Substitutions in a nanobody modelled against an S9 family serine peptidase

Target, the S9 family serine peptidase from Ligilactobacillus equi: MGDKMITIQTKEIMGLPFLEVVKPELKQTAAPLVVFYHGWTGCKEEVLGQALEIAKHNIRVLLPDALYHGDRQDGQVESHQLEFWQIVVNSVKEFPQLVQAYQEADLVTPKQIGVAGMSMGGITTNAIFTLYPWVDAAVCLEGTPQLMKFAHYLIENLPGDLNLDPAYIEEQISRLAVLDLSQQAKKIAGRPLHFWHGTADSTIPFEVTWDFYQDVKAFSYGRNVTFTAKQGGVHKIKHETMVEMGQKFAEYFGK

Starting nanobody, numbered sequentially along the chain: QVQLQESGGGLVQAGDSLRLSCAASGRVSSGYLMGWFRQAPGKEREFVAASGDYTLYADSVKGRFTISRNNAKNTVYLQMNSLKPEDTAVYYCVAIDQSGVDAGGPLSAFGYWGQGTQVTVSS

The predicted pose of the binder on its target:
């Protein structure tokens, strides 16, 4: 019986399709829970490698499809590029329902709820961590907690022929404040939060995430915030980064 | 560059068995996660099974399907027992490089894909 096995089940809760990734011996047992969010244009199947590296540490992993992605596609996801923040906000709203379903089934070890994600999913991760103090730990891969600053960065890179009203844009960005951890950093509240980011990343600029880390690490509420800066790294996740994330959650949940 | 060639598909009755094979050519090391996705008509591709340092199974096939691998021949096998009509699909072999090369965006996460082999299970 030396086989190492993990099971993958497609599930849906209130219209939210997701994958459950867990060792078969834990399928009906309380275990730590991590929800992992994929990036822009991705889908839940594309992050099975990330899920595997967490699940091998006796953690249940859930992989939801973001709105308009994967099993929720209504065409090309790129046609929804102006809905980027609506997609993030939708995932934030759906997160408690997903966790509650597993809590009601007695499948979650108390106080062992984590959230993680890559790129857009990393932004979603920080928004969830900000809004829900009952999330016990988070790992952000090549995302950022500085939602408003990144929203301004995205505006600077929009095609100039869209003719968007600047006042309307600033109002939409201001609505992100409630989800922006940099606007309310004390909400970290000593909870573990780990960042991984390549120093040459220009898709989600390294400095936007690094500057946040530098600002919070000196305070007691930020004492458990950690950062791995990959020298020369671009906007790309290697297997070693997936392994690092799994080890962080194993540490956070005593595994 | 890796090329994957599936074989072993066919038409069978419910309850029958089939064994799929996927032979890889090119530079496929023991560090690759090799496995199978399937696609039924009008549906999205879904994960079936994969062999690496952990063996991964979709819950719907666990106990009925067994994945195995011959690294010397760069070949992965899917033994499919107790077949059901809902197993009807085109089965695609996949090889995903886990050996420390960069894994990026959606396309690189799946690695290399075969052309598929049809499995049809009649009631």
């Amino acid at each position: 019986m030396g086989d190492k096995m993990i099971t993958i089940q497609t599930k849906e809760i209130m219209g939210l399709p997701f994958l459950e990734v867990v060792k078969p011996e834990l399928k009906q047992t309380a275990a730590p829970l991590v929800v992992f969010y994929h990036g822009w244009t991705g889908c839940k199947e594309e992050v099975l490698g990330q899920a595997l590296e967490i699940a091998k540490h006796n953690i249940r992993v859930l992989l939801p499809d973001a709105l308009y992605h994967g099993d929720r596609q209504d065409g090309q996801v790129e046609s929804h590029q102006l809905e980027f923040w609506q997609i993030v906000v939708n995932s934030v709203k759906e997160f408690p329902q997903l966790v509650q379903a597993y809590q009601e089934a007695d499948l979650v070890t108390p106080k062992q709820i984590g959230v993680a994600g890559m790129s857009m999913g990393g932004i979603t991760t920080n928004a969830i961590f900000t809004l829900y103090p009952w999330v016990d730990a988070a790992v952000c891969l090549e995302g950022t907690p500085q939602l408003m600053k990144f929203a301004h960065y995205l505006i600077e890179n929009l095609p100039g022929d869209l003719n968007l009203d600047p006042a309307y844009i600033e109002e939409q960005i201001s609505r992100l404040a409630v989800l922006d951890l940099s606007q309310q950093a004390k909400k970290i509240a000593g909870r573990p939060l780990h960042f991984w980011h390549g120093t040459a990343d220009s898709t989600i600029p390294f400095e936007v995430t690094w500057d946040f880390y530098q600002d919070v690490k000196a305070f007691s509420y930020g004492r458990n915030v950690t950062f791995t800066a990959k020298q020369g790294g671009v906007h790309k996740i290697k297997h070693e980064t997936m392994v690092e994330m799994g080890q962080k959650f194993a540490e956070y949940f005593g595994k | 560059q890796v090329q994957l060639q599936e074989s072993g598909g066919g038409l069978v009755q419910a309850g029958d068995s089939l064994r799929l094979s996927c032979a890889a050519s090119g530079r496929v090391s023991s560090g690759y996660l090799m496995g199978w996705f399937r696609q039924a008509p009008g549906k999205e591709r879904e994960f079936v099974a994969a062999s690496g340092d952990y063996t991964l199974y979709a819950d719907s096939v666990k106990g009925r399907f067994t994945i195995s691998r011959n690294n010397a021949k760069n070949t992965v096998y899917l033994q499919m027992n107790s077949l059901k009509p809902e197993d009807t699909a085109v089965y695609y072999c996949v090889a995903i490089d886990q050996s420390g090369v960069d894994a990026g965006g959606p396309l690189s996460a799946f690695g290399y894909w075969g052309q598929g082999t049809q499995v049809t299970v009649s009631s």

Every structure and effect below comes from a computed prediction of the interface, not from measurement.

1. With Tyr54→Asp/Thr55→Phe/Asp102→Gln, predicted affinity fell sharply from that of the starting design, the first parent. In CDR2, Tyr54 had packed against target Lys4, Met5, Ile6, Leu52 and Lys56, and Thr55 had made backbone hydrogen bonds with target Lys4 and Ile6. Asp102 in CDR3 had rested on target Lys236. The variant could not be placed reliably, and any of the three substitutions may have contributed.

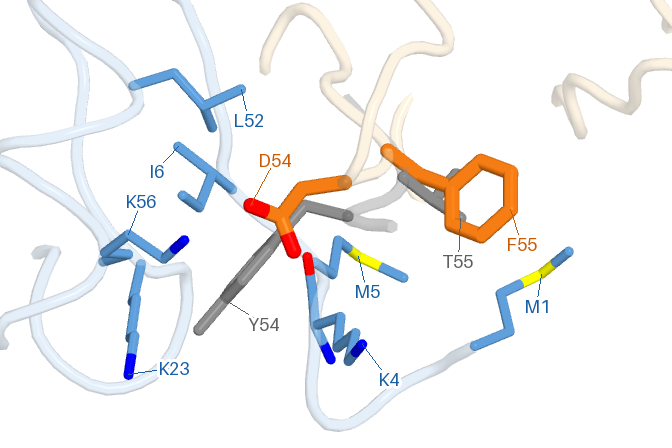
Tyr54→Asp/Thr55→Phe near target Lys4, Ile6, Leu52 and Lys56, with old side chains gray, new ones orange and target residues blue. These views use one predicted model apiece and draw its polar contacts as dashes; the text follows the consensus of the predictions, so the two can differ.

2. Gly104→Gln left computed binding about where it was. Neither residue at this CDR3 position held a steady contact with the target, which probably explains the indifference.

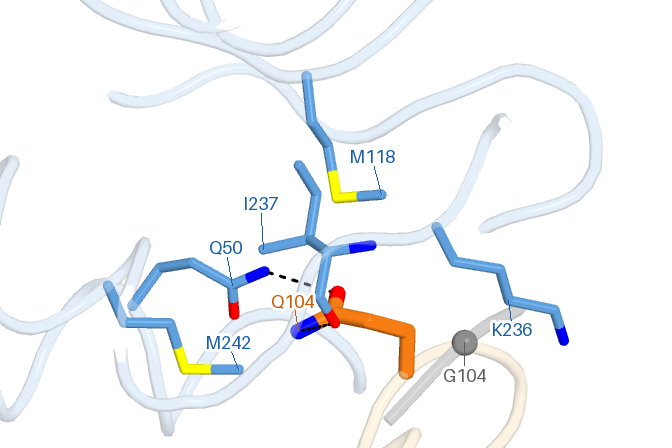
Gly104→Gln with target Gln50, Met118, Lys236 and Ile237.

3. Leu56→Asp lowered predicted affinity. This CDR2 leucine had packed against Ile8 on a target strand and Leu52 on a target helix, and the variant had no dependable pose. A carboxylate would likely pay to shed its water between two such hydrophobic side chains.

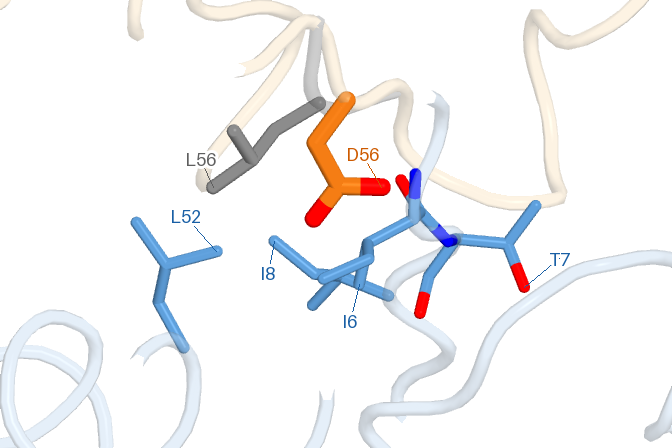
Leu56→Asp, laid onto the parent's pose, with target Ile6, Ile8 and Leu52.

4. Computed binding went down steeply with Tyr54→Asn, and the model no longer settled on a pose. A small polar amide presumably cannot replace a ring lying across the target's Ile6, Leu52 and lysine side chains.

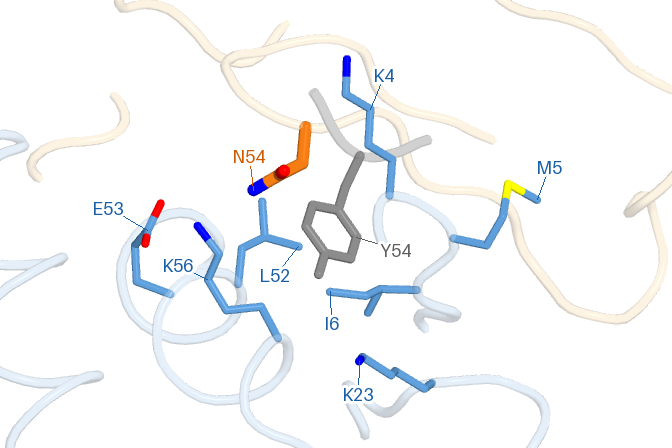
Tyr54→Asn with target Lys4, Ile6, Leu52 and Lys56.

5. Asp53→Asn/Leu56→Ala/Tyr57→Asp brought a large fall in predicted affinity. In the parent's CDR2, Asp53 formed a salt bridge with target Lys56, Leu56 filled in against target Ile8 and Leu52, and Tyr57 lay on target Met5 while its backbone bonded to Ile6 and Ile8. A charge and much nonpolar surface went at once, so the loss of a reliable pose has no single culprit.

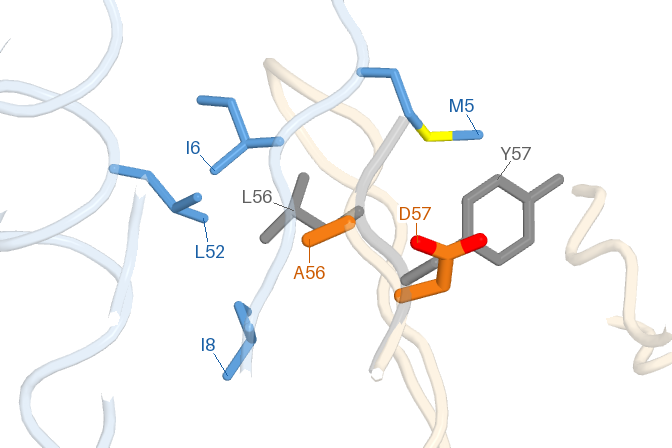
Tyr57→Asp/Leu56→Ala with target Met5, Ile6, Ile8 and Leu52.

6. For Leu56→Gln, computed binding went far down, with no trustworthy pose. Glutamine is neutral and near leucine in size, which suggests that the target's Ile8/Leu52 patch disfavors polarity even without a charge.

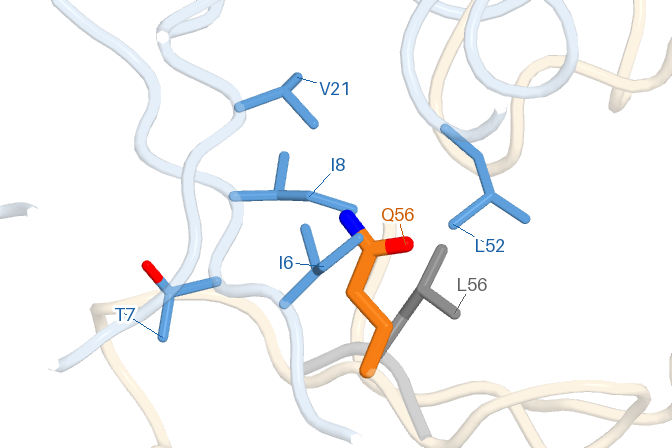
Leu56→Gln, laid onto the parent's pose, with target Ile8, Val21 and Leu52.

7. Predicted affinity fell heavily with Tyr54→Lys/Asp59→Thr/Ala103→Gly, and the placement became uncertain. Asp59 in CDR2 had touched target Gln9 and bonded backbone to backbone with target Ile8, while Ala103 in CDR3 had no lasting contact. Replacing the ring with a positive charge beside target Lys4 and Lys56 is a plausible cause, though it was not tested alone.

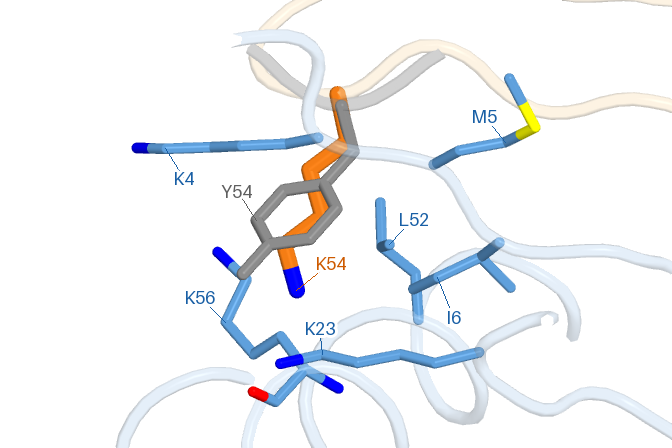
Tyr54→Lys, laid onto the parent's pose, with target Lys4, Leu52 and Lys56.

8. With Ala109→Arg, predicted affinity rose sharply. The CDR3 alanine had only grazed Glu46 on a target helix, whereas the long, positive arginine formed a salt bridge with it. The binder's Phe110 also gained packing on target Cys43, and its framework Lys62 on target Pro24, so the benefit may have included better seating overall. This variant became the parent.

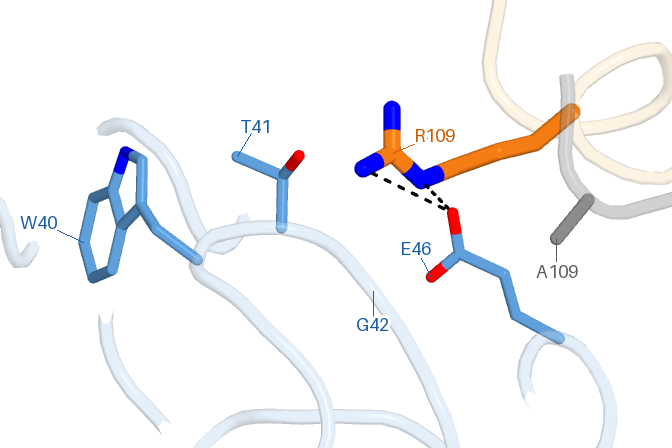
Ala109→Arg, the old binder laid onto the new pose, with target Trp40, Thr41, Gly42 and Glu46.

9. Gln98→Met made no real difference to computed binding. The CDR3 glutamine had brushed target Leu52, Lys238, His239 and Met242. Methionine packed on target Gly49 and His239 and made a backbone hydrogen bond with the latter, but these closer contacts brought no evident gain, and Gln98 stayed.

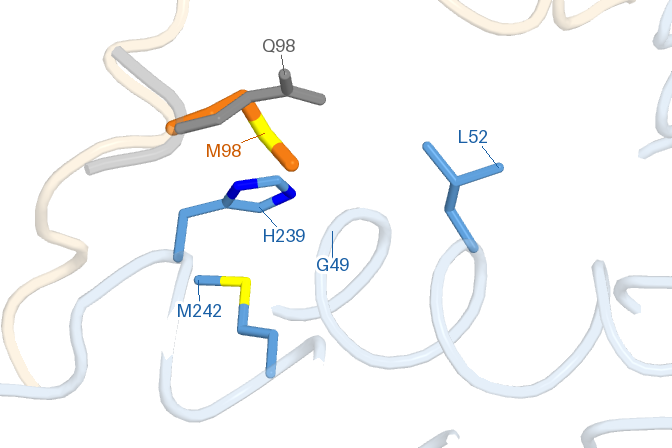
Gln98→Met with target Gly49, Leu52, His239 and Met242.

10. Computed binding went up with Asp59→Leu/Ser99→Ala/Leu107→Asn. Leu59 kept the backbone bond to target Ile8 and the contact with Gln9, and added packing on Thr7 of the same strand. In CDR3, Ser99 had barely reached target Ile237 and Lys238, whereas Ala99 made a backbone hydrogen bond with Ile237. Position 107 had no steady contact before or after. Either new interaction could have helped, and all three substitutions passed into the new parent.

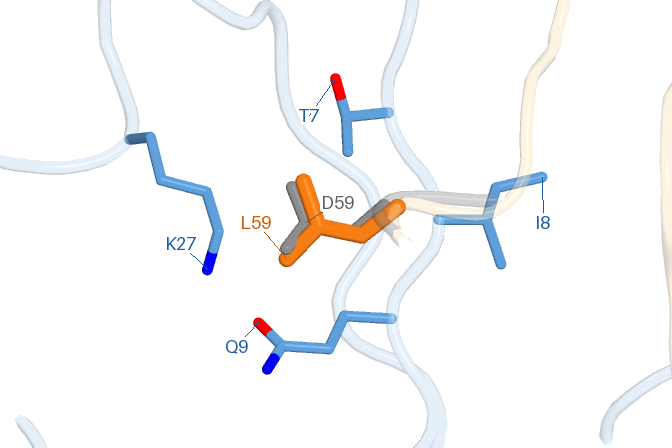
Asp59→Leu with target Thr7, Ile8, Gln9 and Lys27.

11. Thr55→Glu/Ala103→Ser/Ser108→Gly held predicted affinity roughly level and was not kept. Glu55 preserved the bonds to target Lys4 and Ile6, as one might expect for bonds made by the main chain. In CDR3, position 103 remained out of steady contact and Gly108 just skimmed target Glu46. The binder's Asp53 also came near the like-charged target Glu53.

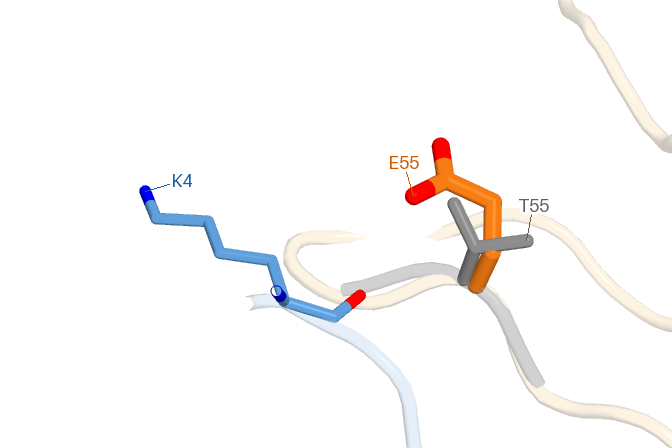
Thr55→Glu with target Lys4.

12. Predicted affinity fell with Thr55→Ser/Leu56→Tyr/Arg109→Gln, and the pose shifted. Ser55 kept the backbone bonds, but Tyr56 packed on target Ile6 and Leu52 rather than Ile8 and Leu52. Arg109, which in this parent hydrogen-bonded to the backbone of target Thr41, gave way to a glutamine touching target Glu46 and bonding to Gln50. The binder's Tyr54 lost target Leu52, and its Gln98 lost target Met242. Extra bulk at 56 and the missing arginine are both reasonable suspects.

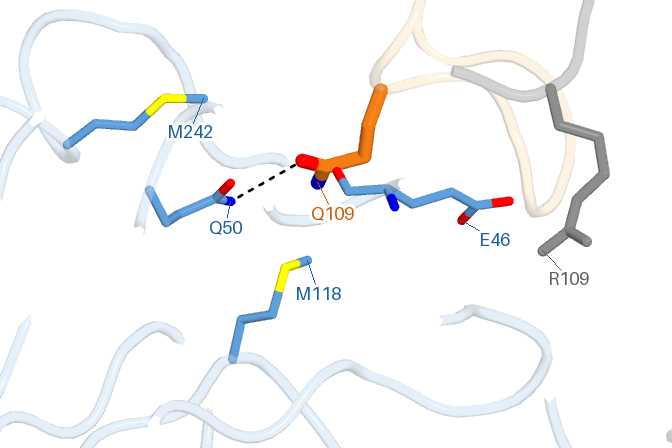
Arg109→Gln, the old binder laid onto the new pose, with target Glu46, Gln50, Met118 and Met242.

13. Ser108→Gly on its own left computed binding essentially unchanged. Neither residue engaged the target steadily, so the hydroxyl seemed dispensable. The parent stayed the same.

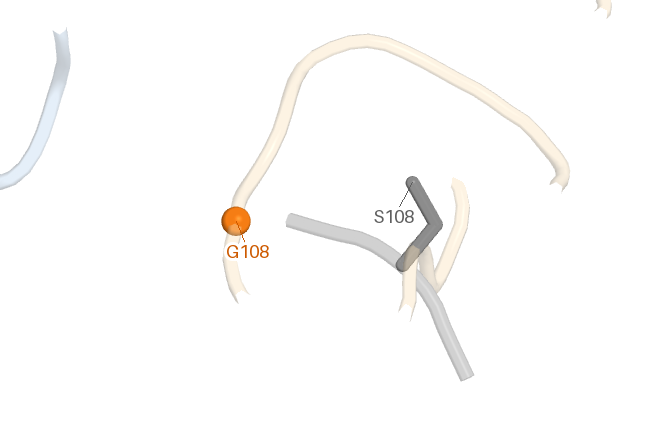
Ser108→Gly, the old binder laid onto the new pose, with no target residue near enough to draw.

14. Leu56→Phe sent computed binding far down. The ring still packed on target Ile8 and Leu52 and reached Ile6 too, so the contacts alone do not explain the drop. Taken with the other replacements here, it suggests that leucine's branched shape matters as well as its hydrophobicity.

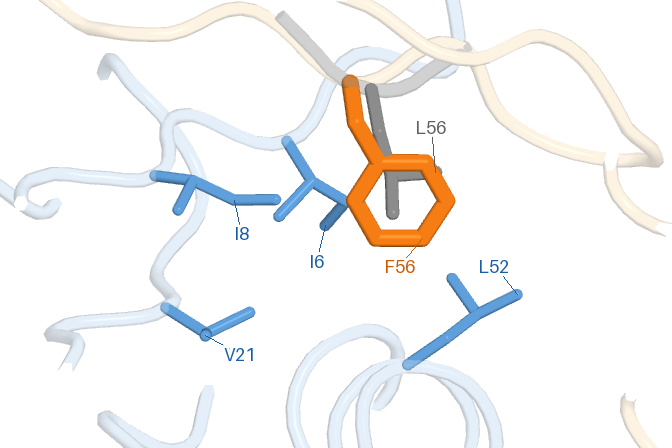
Leu56→Phe with target Ile6, Ile8, Val21 and Leu52.

15. Under Tyr54→Phe/Ala99→Ser/Gly100→Met, predicted affinity fell. Phe54 retained the tyrosine's packing on target Lys4, Ile6, Leu52 and Lys56. Ser99 leaned on target Lys238 and lost the backbone bond to Ile237, while position 100 in CDR3 traded faint contact with target Met118 and Ile237 for faint contact with Lys236 and Ile237. The lost bond may have mattered, but the missing tyrosine hydroxyl or the bulk of Met100 could have too.

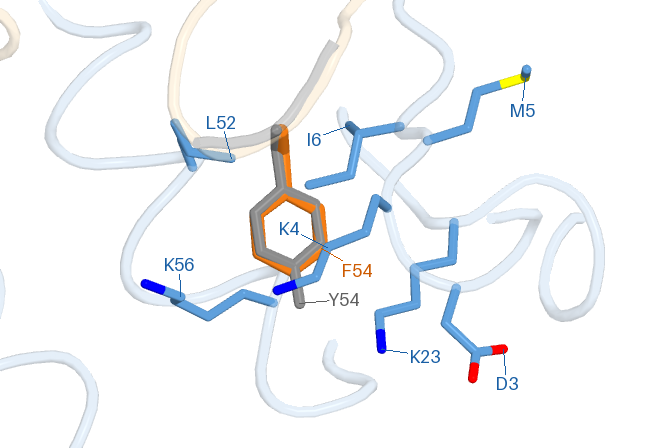
Tyr54→Phe with target Lys4, Ile6, Leu52 and Lys56.

16. Tyr54→Ser caused a steep fall in predicted affinity and left no convincing pose. Serine offers a hydroxyl without the ring, and is probably too small to span the target's Ile6 and Leu52.

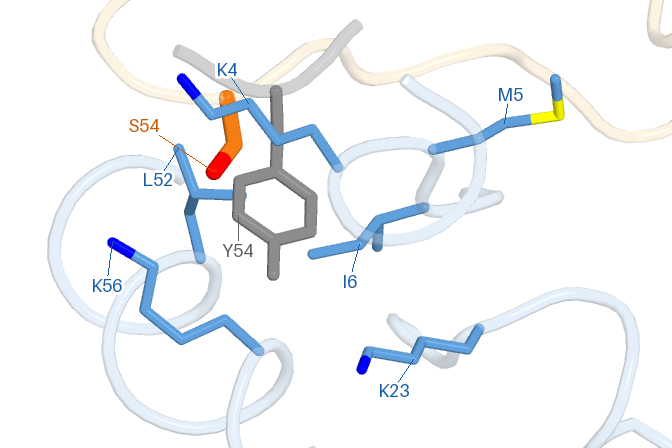
Tyr54→Ser with target Lys4, Ile6, Leu52 and Lys56.

17. Computed binding went down greatly with Tyr54→Gly/Gly100→Thr/Phe110→Leu, and the binder could not be positioned with confidence. Besides the ring at 54, this removed the CDR3 ring that had packed on target Cys43 and Glu46, and added a side chain where Gly100 had barely met the target. The result fits the other losses of an aromatic at 54, but says little about 100 or 110 individually.

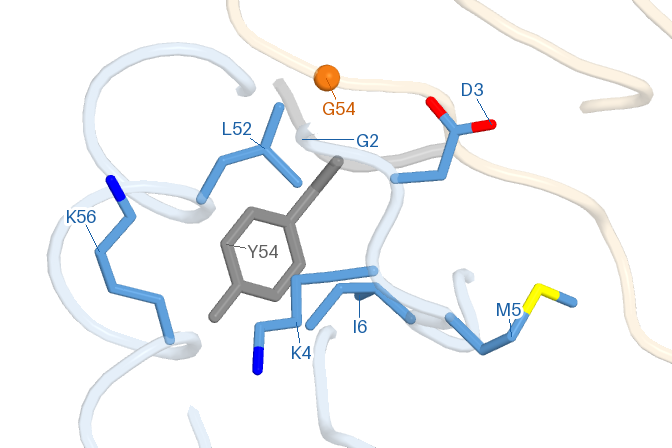
Tyr54→Gly with target Lys4, Ile6, Leu52 and Lys56.

The best design was variant 10, carrying Asp59→Leu/Ser99→Ala/Leu107→Asn/Ala109→Arg. Its predicted affinity was far above the starting design's, and its modelled interface was moderately confident.

Final sequence: QVQLQESGGGLVQAGDSLRLSCAASGRVSSGYLMGWFRQAPGKEREFVAASGDYTLYALSVKGRFTISRNNAKNTVYLQMNSLKPEDTAVYYCVAIDQAGVDAGGPNSRFGYWGQGTQVTVSS

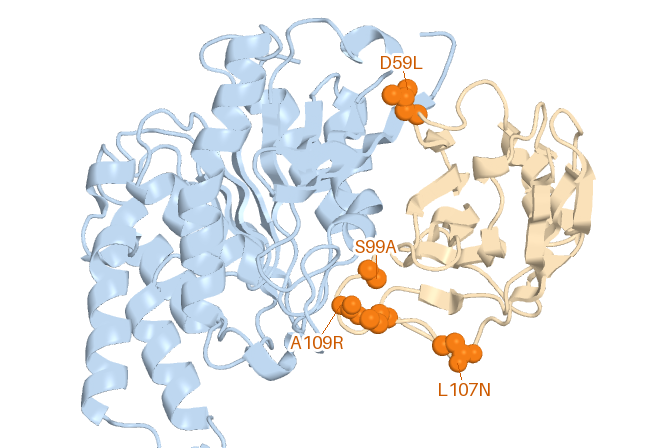
The final complex, with the target pale blue, the binder pale orange and side chains that differ from the start as orange spheres.

The predictions favor a binder whose CDR2 runs along the target's N-terminal strand, with backbone bonds from positions 55, 57 and 59 to target Lys4, Ile6 and Ile8. Beside these, they favor tyrosine at 54 and leucine at 56, covering target Ile6, Ile8 and Leu52. Asp53 paired with target Lys4 and Lys56 in the final model, and framework Phe37 and Phe47 packed on target Glu45 and on Ile8 and Leu48, respectively, though none of the three was tested alone.

In CDR3, the clearest predicted gain came from arginine at 109, reaching target Glu46 or the Thr41 backbone, next to Phe110 on target Cys43 and Glu46. Leu59 and Ala99 were favored only as part of a group with Asn107. Positions 55, 98, 104 and 108 accepted some change with no computed gain. The models argue against small or polar nonaromatic residues at 54, where only phenylalanine kept a pose, and against charged, polar or aromatic replacements for the leucine at 56.